# Nanobody Replacements Tested Against a Peptidyl-Prolyl Isomerase

The target is a peptidyl-prolyl cis-trans isomerase from the FCB group.

Target sequence, possibly one domain of the protein: MDIGKNLKNQKIEVVPEVLAQGIKDILDSNQTLLTEEQAQEVISALQQELMAKHQEMVEMQKEKNKKAGDEFLAENKKKAGVMTLPSGLQYKVLKMGTGAKPKATDKVTVHYKGTLIDGTEFDNSYTRGEPATFAVNQVIKGWTEALQLMPVGSKWIIYLPPDLAYGEQGAGQVIEPNSTLIFEVELIKIN

Starting nanobody, with residues counted straight along the chain: QVQLQESGGGLVQAGGSLRLSCTVSGRTFSTDPMGWFRQAAGKGREFVAAMYWSGSNTYHTDSVKGRFTISKDSAKNTMYLQMNSLKPEDTAVYYCAHSRDIIVTFSAEENYNWGQGTQVTVSS

The predicted pose of the binder on its target:
């Protein structure tokens, strides 16, 4: 029961009949209960199979997301108002502010909204009801670069390839490996 | 808004194990970073391990990789740090931590909300 729940929770596809037959064969042979060593071997084999299937899924996500993101960015750089930097960061100015630009060691206050390239929203400071405050050099790379280009009062859309965001690791359930991210960033003040 | 309560610290001999718990209450979001930091006497807080409240990916600092495992039980609103093969240099106050902003790096201690900490002492 606990083994089956773990397999389902980790979204592992097994052939139930083969797994059940393997367990029955072990349990029924000579009416002998599993030894501690036999149980450990079965657990280790299942864990290894789980790791292999998980890694396969991760690799497929990396390839799919990288391809989709590269295609998106290639088209996006052609759109009016979109600037592309040597780092691969793209941005579009919605409102240009008149204040100072932050330095890497400054703390800033912003509002922002983050989405995947398909429009899925993963974070939004406006709906949380409060702006965010952090040091410019203590955020993901694309943000650190963009904030130093933004005069206070600016509102930009920034487009981050995965190397400027969360890379192959991703973030939580929603930001899969190699995701390209879109942020709308409103720079309110330097603190 | 988020309240964090650590437990499970104590005294243990080198090579031993401890499991820290952090009960989380208040409003959390699925993308919130959660983690463990530690502070040895006379030193600053050091990142230990982190994960996002949703998902299964975990992150560990190099000095604890392979020995410590962060995990969570969403039904109990509890985050864990399983600490194995403990060394005297692991002696510290361990803090559970939470941030609202997914974009902050795990080492950005200023952006975390903290628990009160639990002492772990590893004797040689």
């Amino acid at each position: 029961m606990d083994i089956g729940k773990n397999l389902k929770n980790q979204k592992i596809e097994v052939v139930p009949e083969v797994l059940a037959q393997g367990i029955k064969d072990i349990l029924d042979s000579n009416q002998t209960l599993l030894t501690e060593e036999q149980a450990q071997e079965v657990i280790s084999a299942l864990q290894q199979e789980l790791m292999a299937k998980h890694q396969e899924m991760v690799e497929m996500q990396k390839e799919k997301n990288k391809k989709a993101g590269d295609e998106f960015l290639a088209e996006n750089k052609k759109k009016a108002g979109v600037m592309t930097l040597p780092s691969g960061l793209q941005y579009k100015v919605l409102k240009m502010g008149t204040g100072a630009k932050p330095k890497a060691t400054d703390k800033v206050t912003v509002h922002y909204k983050g989405t995947l390239i398909d429009g899925t929203e993963f974070d939004n400071s406006y709906t949380r009801g409060e702006p965010a405050t952090f040091a410019v050099n203590q955020v993901i790379k694309g943000w650190t670069e963009a904030l130093q280009l933004m005069p206070v009062g600016s509102k930009w859309i920034i487009y981050l390839p995965p190397d400027l965001a969360y890379g192959e690791q991703g973030a939580g359930q929603v930001i899969e490996p190699n995701s390209t991210l879109i942020f709308e960033v409103e720079l309110i003040k330097i603190n | 808004q988020v309240q964090l309560q650590e437990s499970g610290g104590g005294l243990v001999q080198a090579g031993g194990s401890l499991r820290l718990s952090c009960t989380v209450s208040g409003r959390t979001f699925s993308t919130d970073p959660m983690g463990w930091f530690r502070q040895a006497a006379g030193k600053g807080r050091e990142f230990v391990a982190a994960m996002y409240w949703s998902g299964s990916n975990t992150y560990h600092t190099d000095s604890v990789k392979g020995r410590f495992t962060i995990s969570k039980d969403s039904a109990k609103n509890t985050m864990y740090l399983q600490m194995n093969s403990l060394k005297p240099e692991d002696t510290a106050v361990y803090y559970c931590a939470h941030s609202r902003d997914i974009i902050v790096t795990f080492s950005a201690e200023e952006n975390y909300n903290w628990g009160q900490g639990t002492q772990v002492t590893v004797s040689s």

Structures and outcomes alike are computed, not measured: each effect reported here rests on an interface score from a structure prediction model.

1. The complex between the target and the Tyr52Asp variant was predicted to bind far less tightly than the baseline, here the starting nanobody, which stayed in place. Tyr52 sits in CDR2, where its ring lay against Ala171 and Gly172 in a loop of the target. The aspartate could not be placed reliably. A small, charged side chain probably could not replace the broad contact of an aromatic ring.

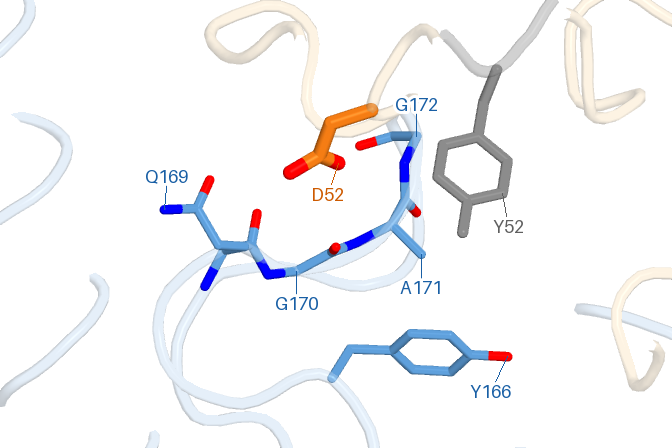
Close-up of Tyr52Asp laid onto the earlier design's pose, with the old side chain gray, the new one orange, and the target's Tyr166, Gln169, Gly170, Ala171 and Gly172 blue. Each close-up shows one of several predicted models, with close polar atoms joined by dashes; only those that persist from model to model count as bonds in the text.

2. Thr31Lys + Val104Gly likely disfavored complex formation, by a plain margin, and the baseline was kept. Thr31, in CDR1, made only slight contact with the target's Phe122 and Asp123; Val104, in CDR3, made similarly light contact with Gln138 and Val139. Neither new residue had a trustworthy position. Glycine's lack of a side chain and its added flexibility may have hurt, but so little contact was at stake that the old interface does not explain the loss, nor can the two replacements be separated.

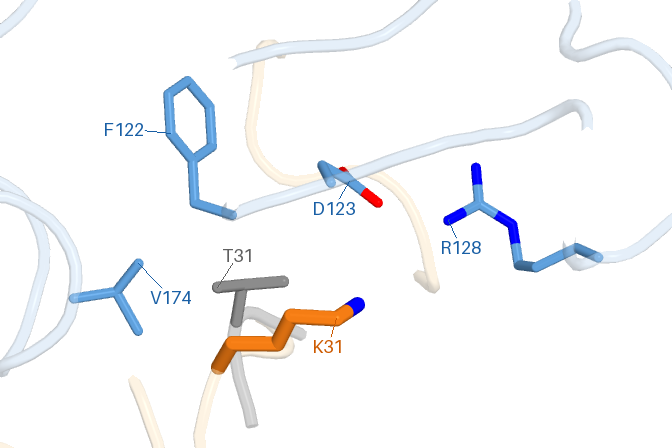
Close-up of Thr31Lys near the target's Phe122, Asp123, Arg128 and Val174.

3. The Ile103Val + Thr105Tyr variant bound the target worse, probably, so the baseline did not change. Both residues belong to CDR3. Ile103 filled a greasy pocket formed by the target's Phe134, Val139, Ile140, Trp143 and Phe183, and its backbone paired with that of Ile140. Thr105 paired backbone to backbone with Gln138 and touched Gln138 and Val139. The model gave no dependable view of either new residue. Tyrosine's much greater bulk at 105 may have been the difficulty, though the paired test cannot show it.

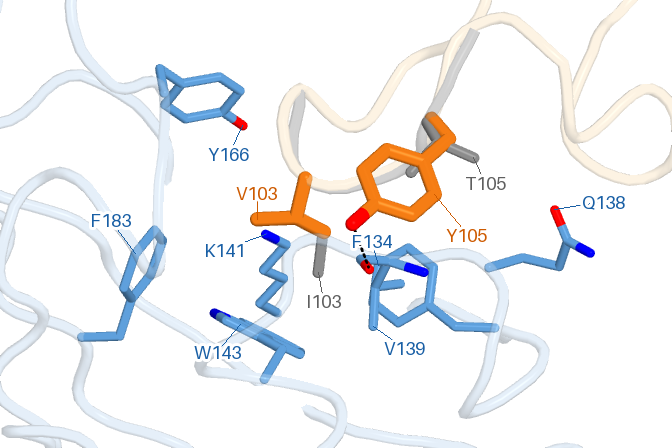
Close-up of Ile103Val + Thr105Tyr with the target's Phe134, Gln138, Val139, Lys141, Trp143, Tyr166 and Phe183.

4. The complex between the target and the Thr31Pro + Tyr52Asn variant was predicted to bind less tightly than the baseline, which again stood. Thr31 had only grazed the target's Phe122 and Asp123, whereas Tyr52 rested on Ala171 and Gly172. The new contacts could not be modelled with confidence. Asparagine is small and polar, so loss of the aromatic surface at 52 may have contributed; the share due to proline is unknown.

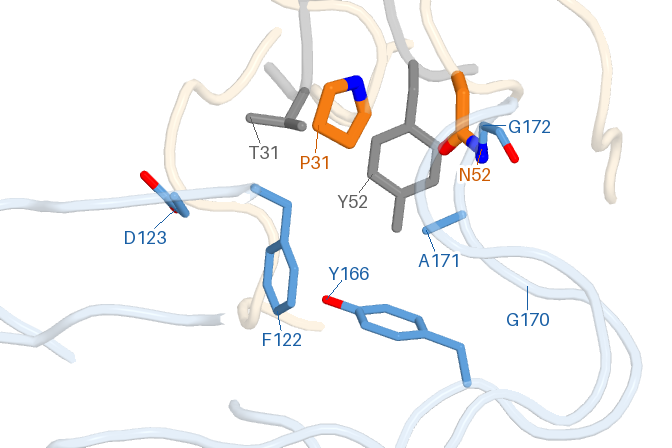
Close-up of Thr31Pro + Tyr52Asn with the target's Phe122, Asp123, Tyr166, Gly170, Ala171 and Gly172.

5. Ile103Phe likely disfavored complex formation, and strongly; the baseline remained the starting nanobody. This replacement put an aromatic ring where Ile103 had sat among the target's Phe134, Val139, Ile140, Trp143 and Phe183. No reliable placement emerged for the phenylalanine. It is greasy enough for such surroundings, so its larger size is the likelier problem.

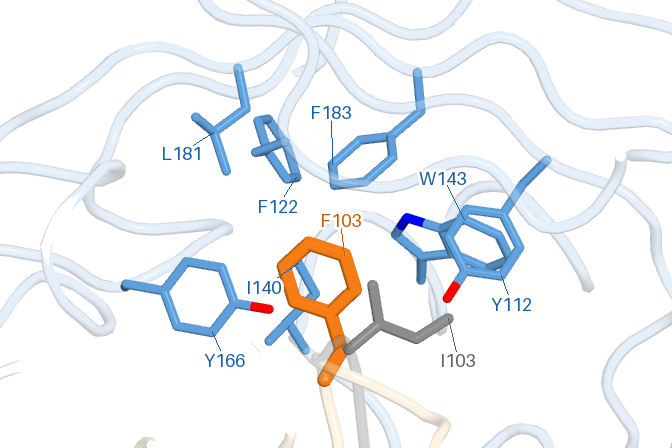
Close-up of Ile103Phe laid onto the earlier design's pose, with the target's Tyr112, Phe122, Ile140, Trp143, Tyr166, Leu181 and Phe183.

6. The Thr105Asn variant bound the target about equally, probably, and was not carried forward. Asn105 kept what Thr105 had: backbone pairing with the target's Gln138 and side-chain contact with Gln138 and Val139. The pairing comes from the main chain, which may be why this modest change of side chain mattered so little.

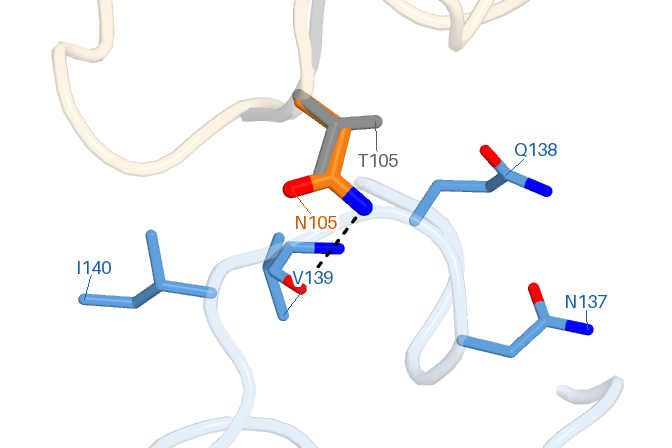
Close-up of Thr105Asn with the target's Asn137, Gln138, Val139 and Ile140.

7. The complex between the target and the Ser54Asp + Glu109Thr variant was predicted to bind more tightly than the baseline, and it became the new baseline. In CDR2, the side chain of Ser54 had hydrogen-bonded to the backbone of the target's Gln173. Asp54 kept such a bond, added one from its own backbone to Gln173, and touched Gly172 and Gln173. In CDR3, Glu109 had no steady contact, while Thr109 lightly met Gln138. New backbone hydrogen bonds also ran from the binder's Arg100 to Arg128 and from its Glu110 to Gln138. The added polar contacts may explain the gain, but it cannot be divided between the two replacements.

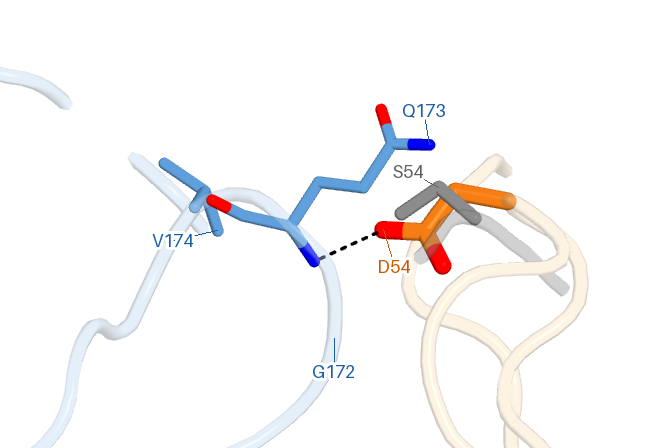
Close-up of Ser54Asp with the target's Gly172, Gln173 and Val174.

8. Tyr52Val + Asp101Tyr likely disfavored complex formation by a large margin, leaving the baseline as it was. Val52 only brushed the target's Gly172, where Tyr52 had covered Ala171 and Gly172. Asp101, in CDR3, had formed a salt bridge with the target's Arg128 and a hydrogen bond with Tyr112, despite lying close to the like-charged Asp123. Tyr101 instead rested on Tyr112 and Ala132. Losing the negative charge that paired with Arg128 is a plausible cause, but the smaller residue at 52 may also have counted.

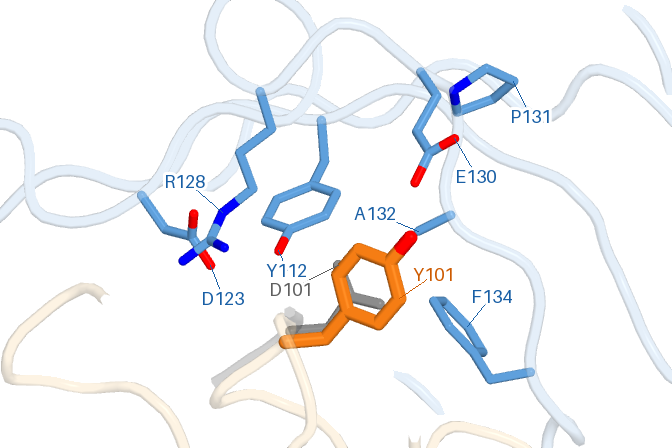
Close-up of Asp101Tyr with the target's Tyr112, Asp123, Arg128, Glu130, Pro131, Ala132 and Phe134.

9. The Ile103Leu + Glu110Arg variant bound the target far worse, probably, and the baseline held. Ile103 still occupied its greasy pocket, while Glu110, also in CDR3, formed a salt bridge with the target's Lys107 and a backbone hydrogen bond to Gln138. Neither replacement could be positioned with confidence. Arginine would bring a positive charge toward a positively charged lysine, a likely penalty, though leucine's part remains unresolved.

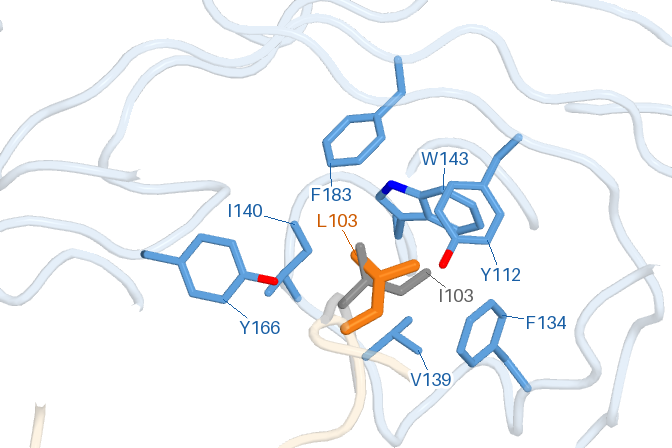
Close-up of Ile103Leu with the target's Tyr112, Phe134, Val139, Ile140, Trp143, Tyr166 and Phe183.

10. The complex between the target and the Ile102Leu variant was predicted to bind far less tightly than the baseline, which was retained. Ile102, in CDR3, lay against the target's Phe122 and Asp123, with backbone hydrogen bonds to Asp123 and Tyr166. Leu102 touched Phe122 and Tyr166 and kept only the bond to Tyr166. Backbone bonds from Arg100 to Arg128 and from Glu110 to Gln138 vanished too. Leucine is as greasy as isoleucine but branches differently, so shape probably mattered here.

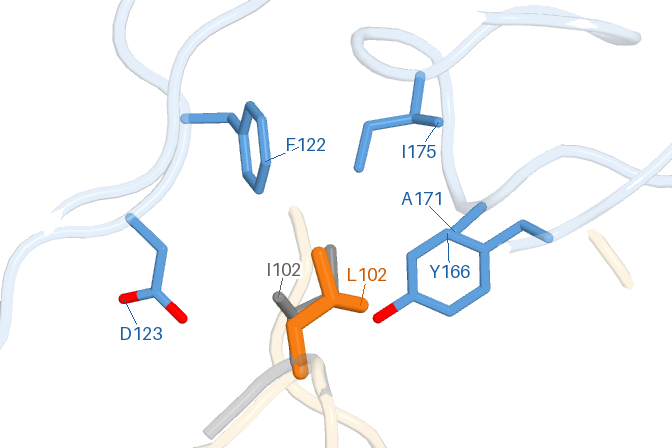
Close-up of Ile102Leu with the target's Phe122, Asp123, Tyr166, Ala171 and Ile175.

11. Ile102Pro likely disfavored complex formation, again strongly, and the baseline was unchanged. It altered the same residue, whose side chain met Phe122 and Asp123 and whose backbone bonded to Asp123 and Tyr166 of the target. The proline's contacts could not be modelled dependably. Its rigid ring restricts the backbone, which may have upset those bonds.

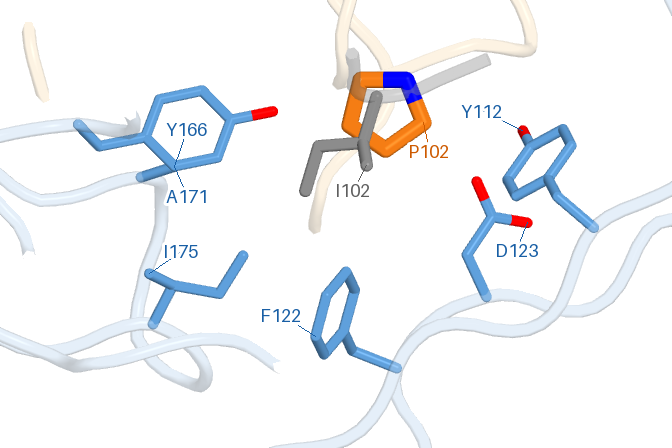
Close-up of Ile102Pro with the target's Tyr112, Phe122, Asp123, Tyr166, Ala171 and Ile175.

12. The Ile103Arg + Asn111Gln variant bound the target far worse, probably, so the baseline stayed. Ile103 was buried among greasy target residues; Asn111, late in CDR3, used its side chain to hydrogen-bond to the backbone of Thr133 and also touched Phe134. Both new side chains lacked a reliable pose. A long, charged arginine is poorly suited to a greasy pocket, the likelier reason, but the glutamine was not tested alone.

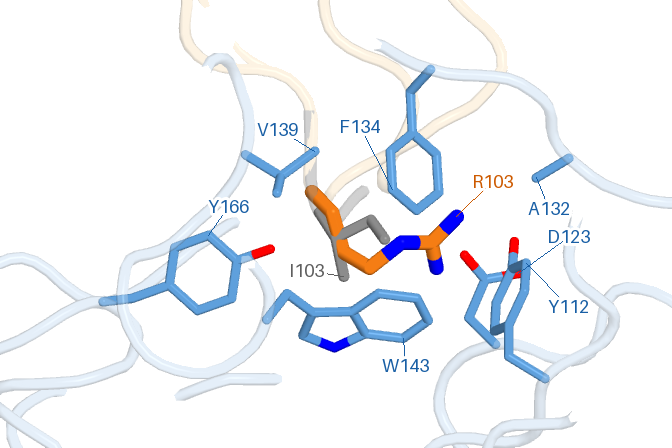
Close-up of Ile103Arg with the target's Tyr112, Asp123, Ala132, Phe134, Val139, Trp143 and Tyr166.

13. The complex between the target and the Ile103Val + Thr105Val variant was predicted to bind more tightly than the baseline, and it took over that role. Val103 still touched the target's Phe134, Ile140, Trp143 and Phe183 and kept backbone bonds to Ile140 and Tyr166, losing only the contact with Val139. Val105 gave up a side-chain hydrogen bond to the backbone of Gln138 but preserved the backbone pairing there and the contacts with Gln138 and Val139. A salt bridge between Arg100 and Glu130 also disappeared. With more contacts lost than gained, the interface does not explain the improvement.

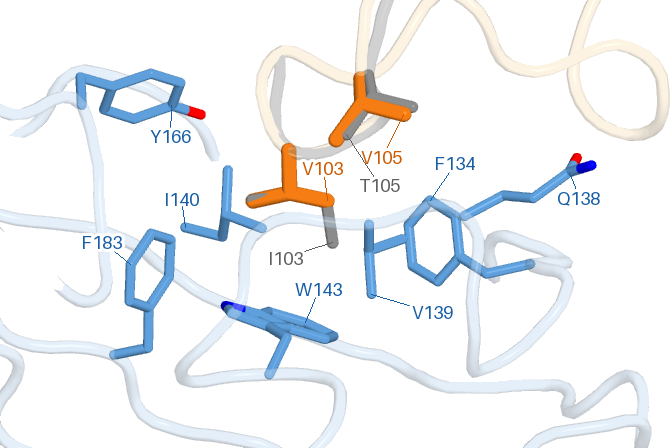
Close-up of Ile103Val + Thr105Val with the target's Phe134, Gln138, Val139, Ile140, Trp143, Tyr166 and Phe183.

14. Tyr52Phe + Glu110His likely disfavored complex formation to a large degree, and the baseline was kept. Phe52 covered the same Ala171 and Gly172 as Tyr52. His110 kept the backbone bond to the target's Gln138 and touched Phe134, but lost the salt bridge with Lys107 and the contacts with Ala135 and Gln138. Nearby, Thr109 lost its backbone bond to Gln138, and Asn111 its bond to Thr133. Loss of glutamate's negative charge beside Lys107 may be to blame.

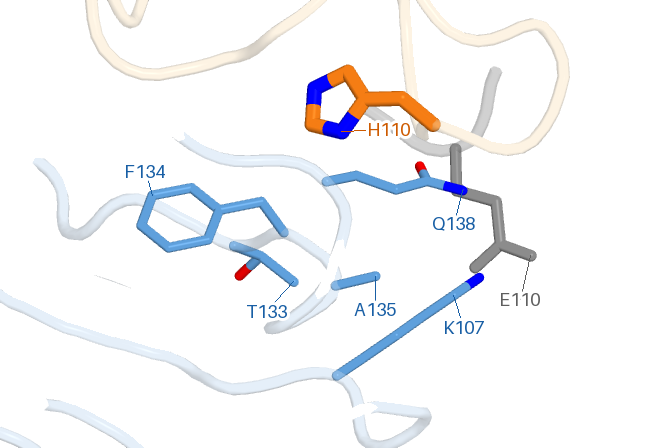
Close-up of Glu110His with the target's Lys107, Thr133, Phe134, Ala135 and Gln138.

15. The Asp54Leu + Val105Pro variant bound the target far worse, probably, and was set aside. Asp54 had bonded through its side chain to the backbone of the target's Gln173; Val105 had paired its backbone with Gln138. Neither new residue was placed with confidence. Leucine cannot make a side-chain hydrogen bond, and proline constrains the backbone, so either could have done the damage.

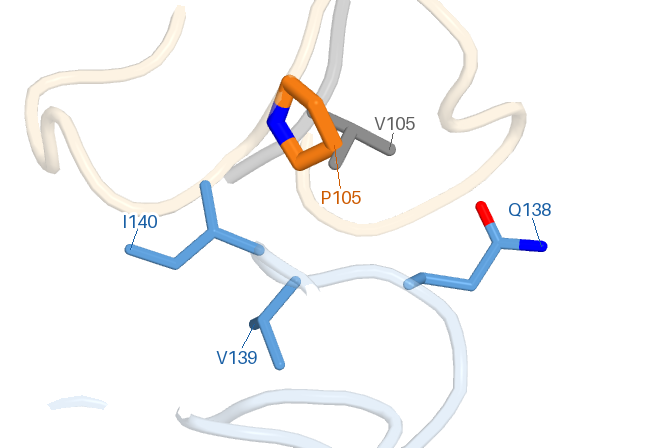
Close-up of Val105Pro with the target's Gln138, Val139 and Ile140.

16. The complex between the target and the Tyr52Phe variant was predicted to bind about as tightly as the baseline, which therefore stayed. Phe52 kept the contacts with the target's Ala171 and Gly172, suggesting that the ring matters more than the hydroxyl. Because this replacement alone was nearly neutral, the large loss in the fourteenth design points to Glu110His, or to the two acting together.

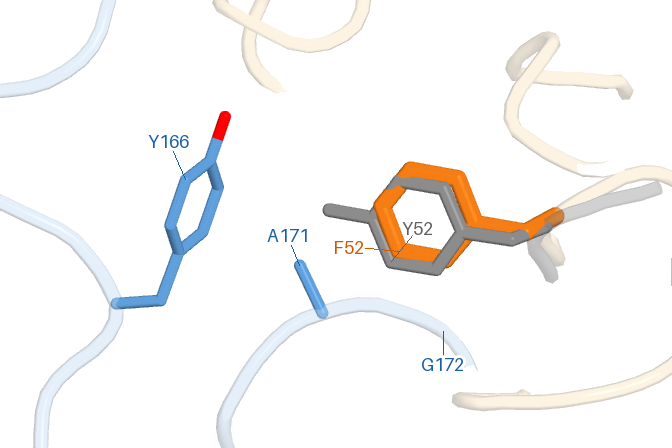
Close-up of Tyr52Phe with the target's Tyr166, Ala171 and Gly172.

17. Asn111Ser likely favored complex formation, by a plain margin, and the variant became the baseline. Asn111 had bonded through its side chain to the backbone of the target's Thr133 and touched Phe134. Ser111 kept the contact with Phe134, shifted its side-chain bonding to the backbone of Ala135 and to Gln138, and added a backbone bond to Gln138. Serine's small, polar side chain probably suited this closer set of hydrogen bonds.

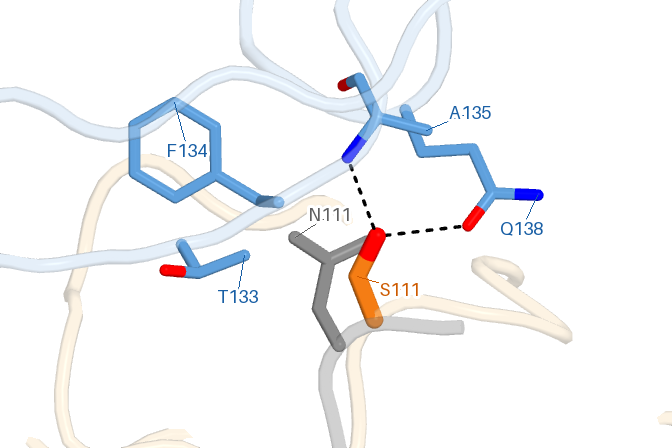
Close-up of Asn111Ser with the target's Thr133, Phe134, Ala135 and Gln138.

The best design overall carried Ser54Asp, Ile103Val, Thr105Val, Glu109Thr and Asn111Ser, and was predicted to bind far more tightly than the starting nanobody.

Final sequence: QVQLQESGGGLVQAGGSLRLSCTVSGRTFSTDPMGWFRQAAGKGREFVAAMYWDGSNTYHTDSVKGRFTISKDSAKNTMYLQMNSLKPEDTAVYYCAHSRDIVVVFSATESYNWGQGTQVTVSS

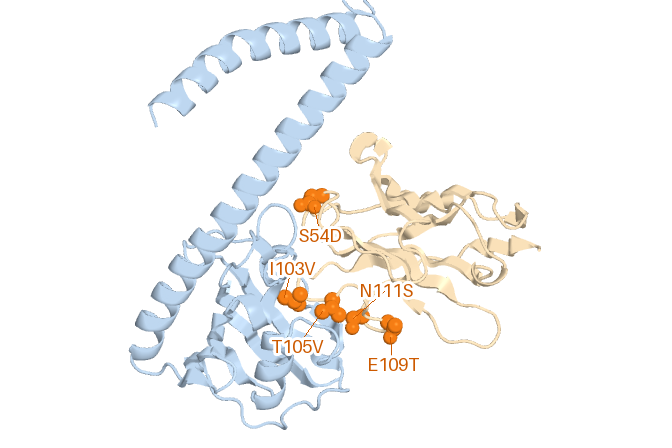
The whole final complex, with the target pale blue, the binder pale orange, and the side chains that differ from the start shown as orange spheres.

**What this target wants from a binder**

The predictions favor a CDR3 that fits closely against the target's strands and the loop at Gln138 to Ile140, supported by CDR2 on the loop from Gln169 to Gln173. Position 103 needs a compact, greasy side chain: valine was accepted alongside Val105, phenylalanine was strongly disfavored, and arginine and leucine failed only in pairs. Position 102 favors isoleucine over leucine or proline. Position 105 tolerates asparagine and, paired with Val103, valine; tyrosine and proline fared badly in combinations.

At 52, an aromatic ring is favored, with or without its hydroxyl. At 54, aspartate looks suitable for bonding to Gln173, though it was never tested alone. Asp101 is best kept for its pairing with Arg128, again on paired evidence. Glu110 also seems worth keeping: arginine and histidine both accompanied large losses, although the final model shows it bonding through its backbone rather than by a salt bridge to Lys107. Serine is favored at 111. The main things to avoid are bulk or charge in the pocket at 103, proline at 102, and small or charged residues at 52.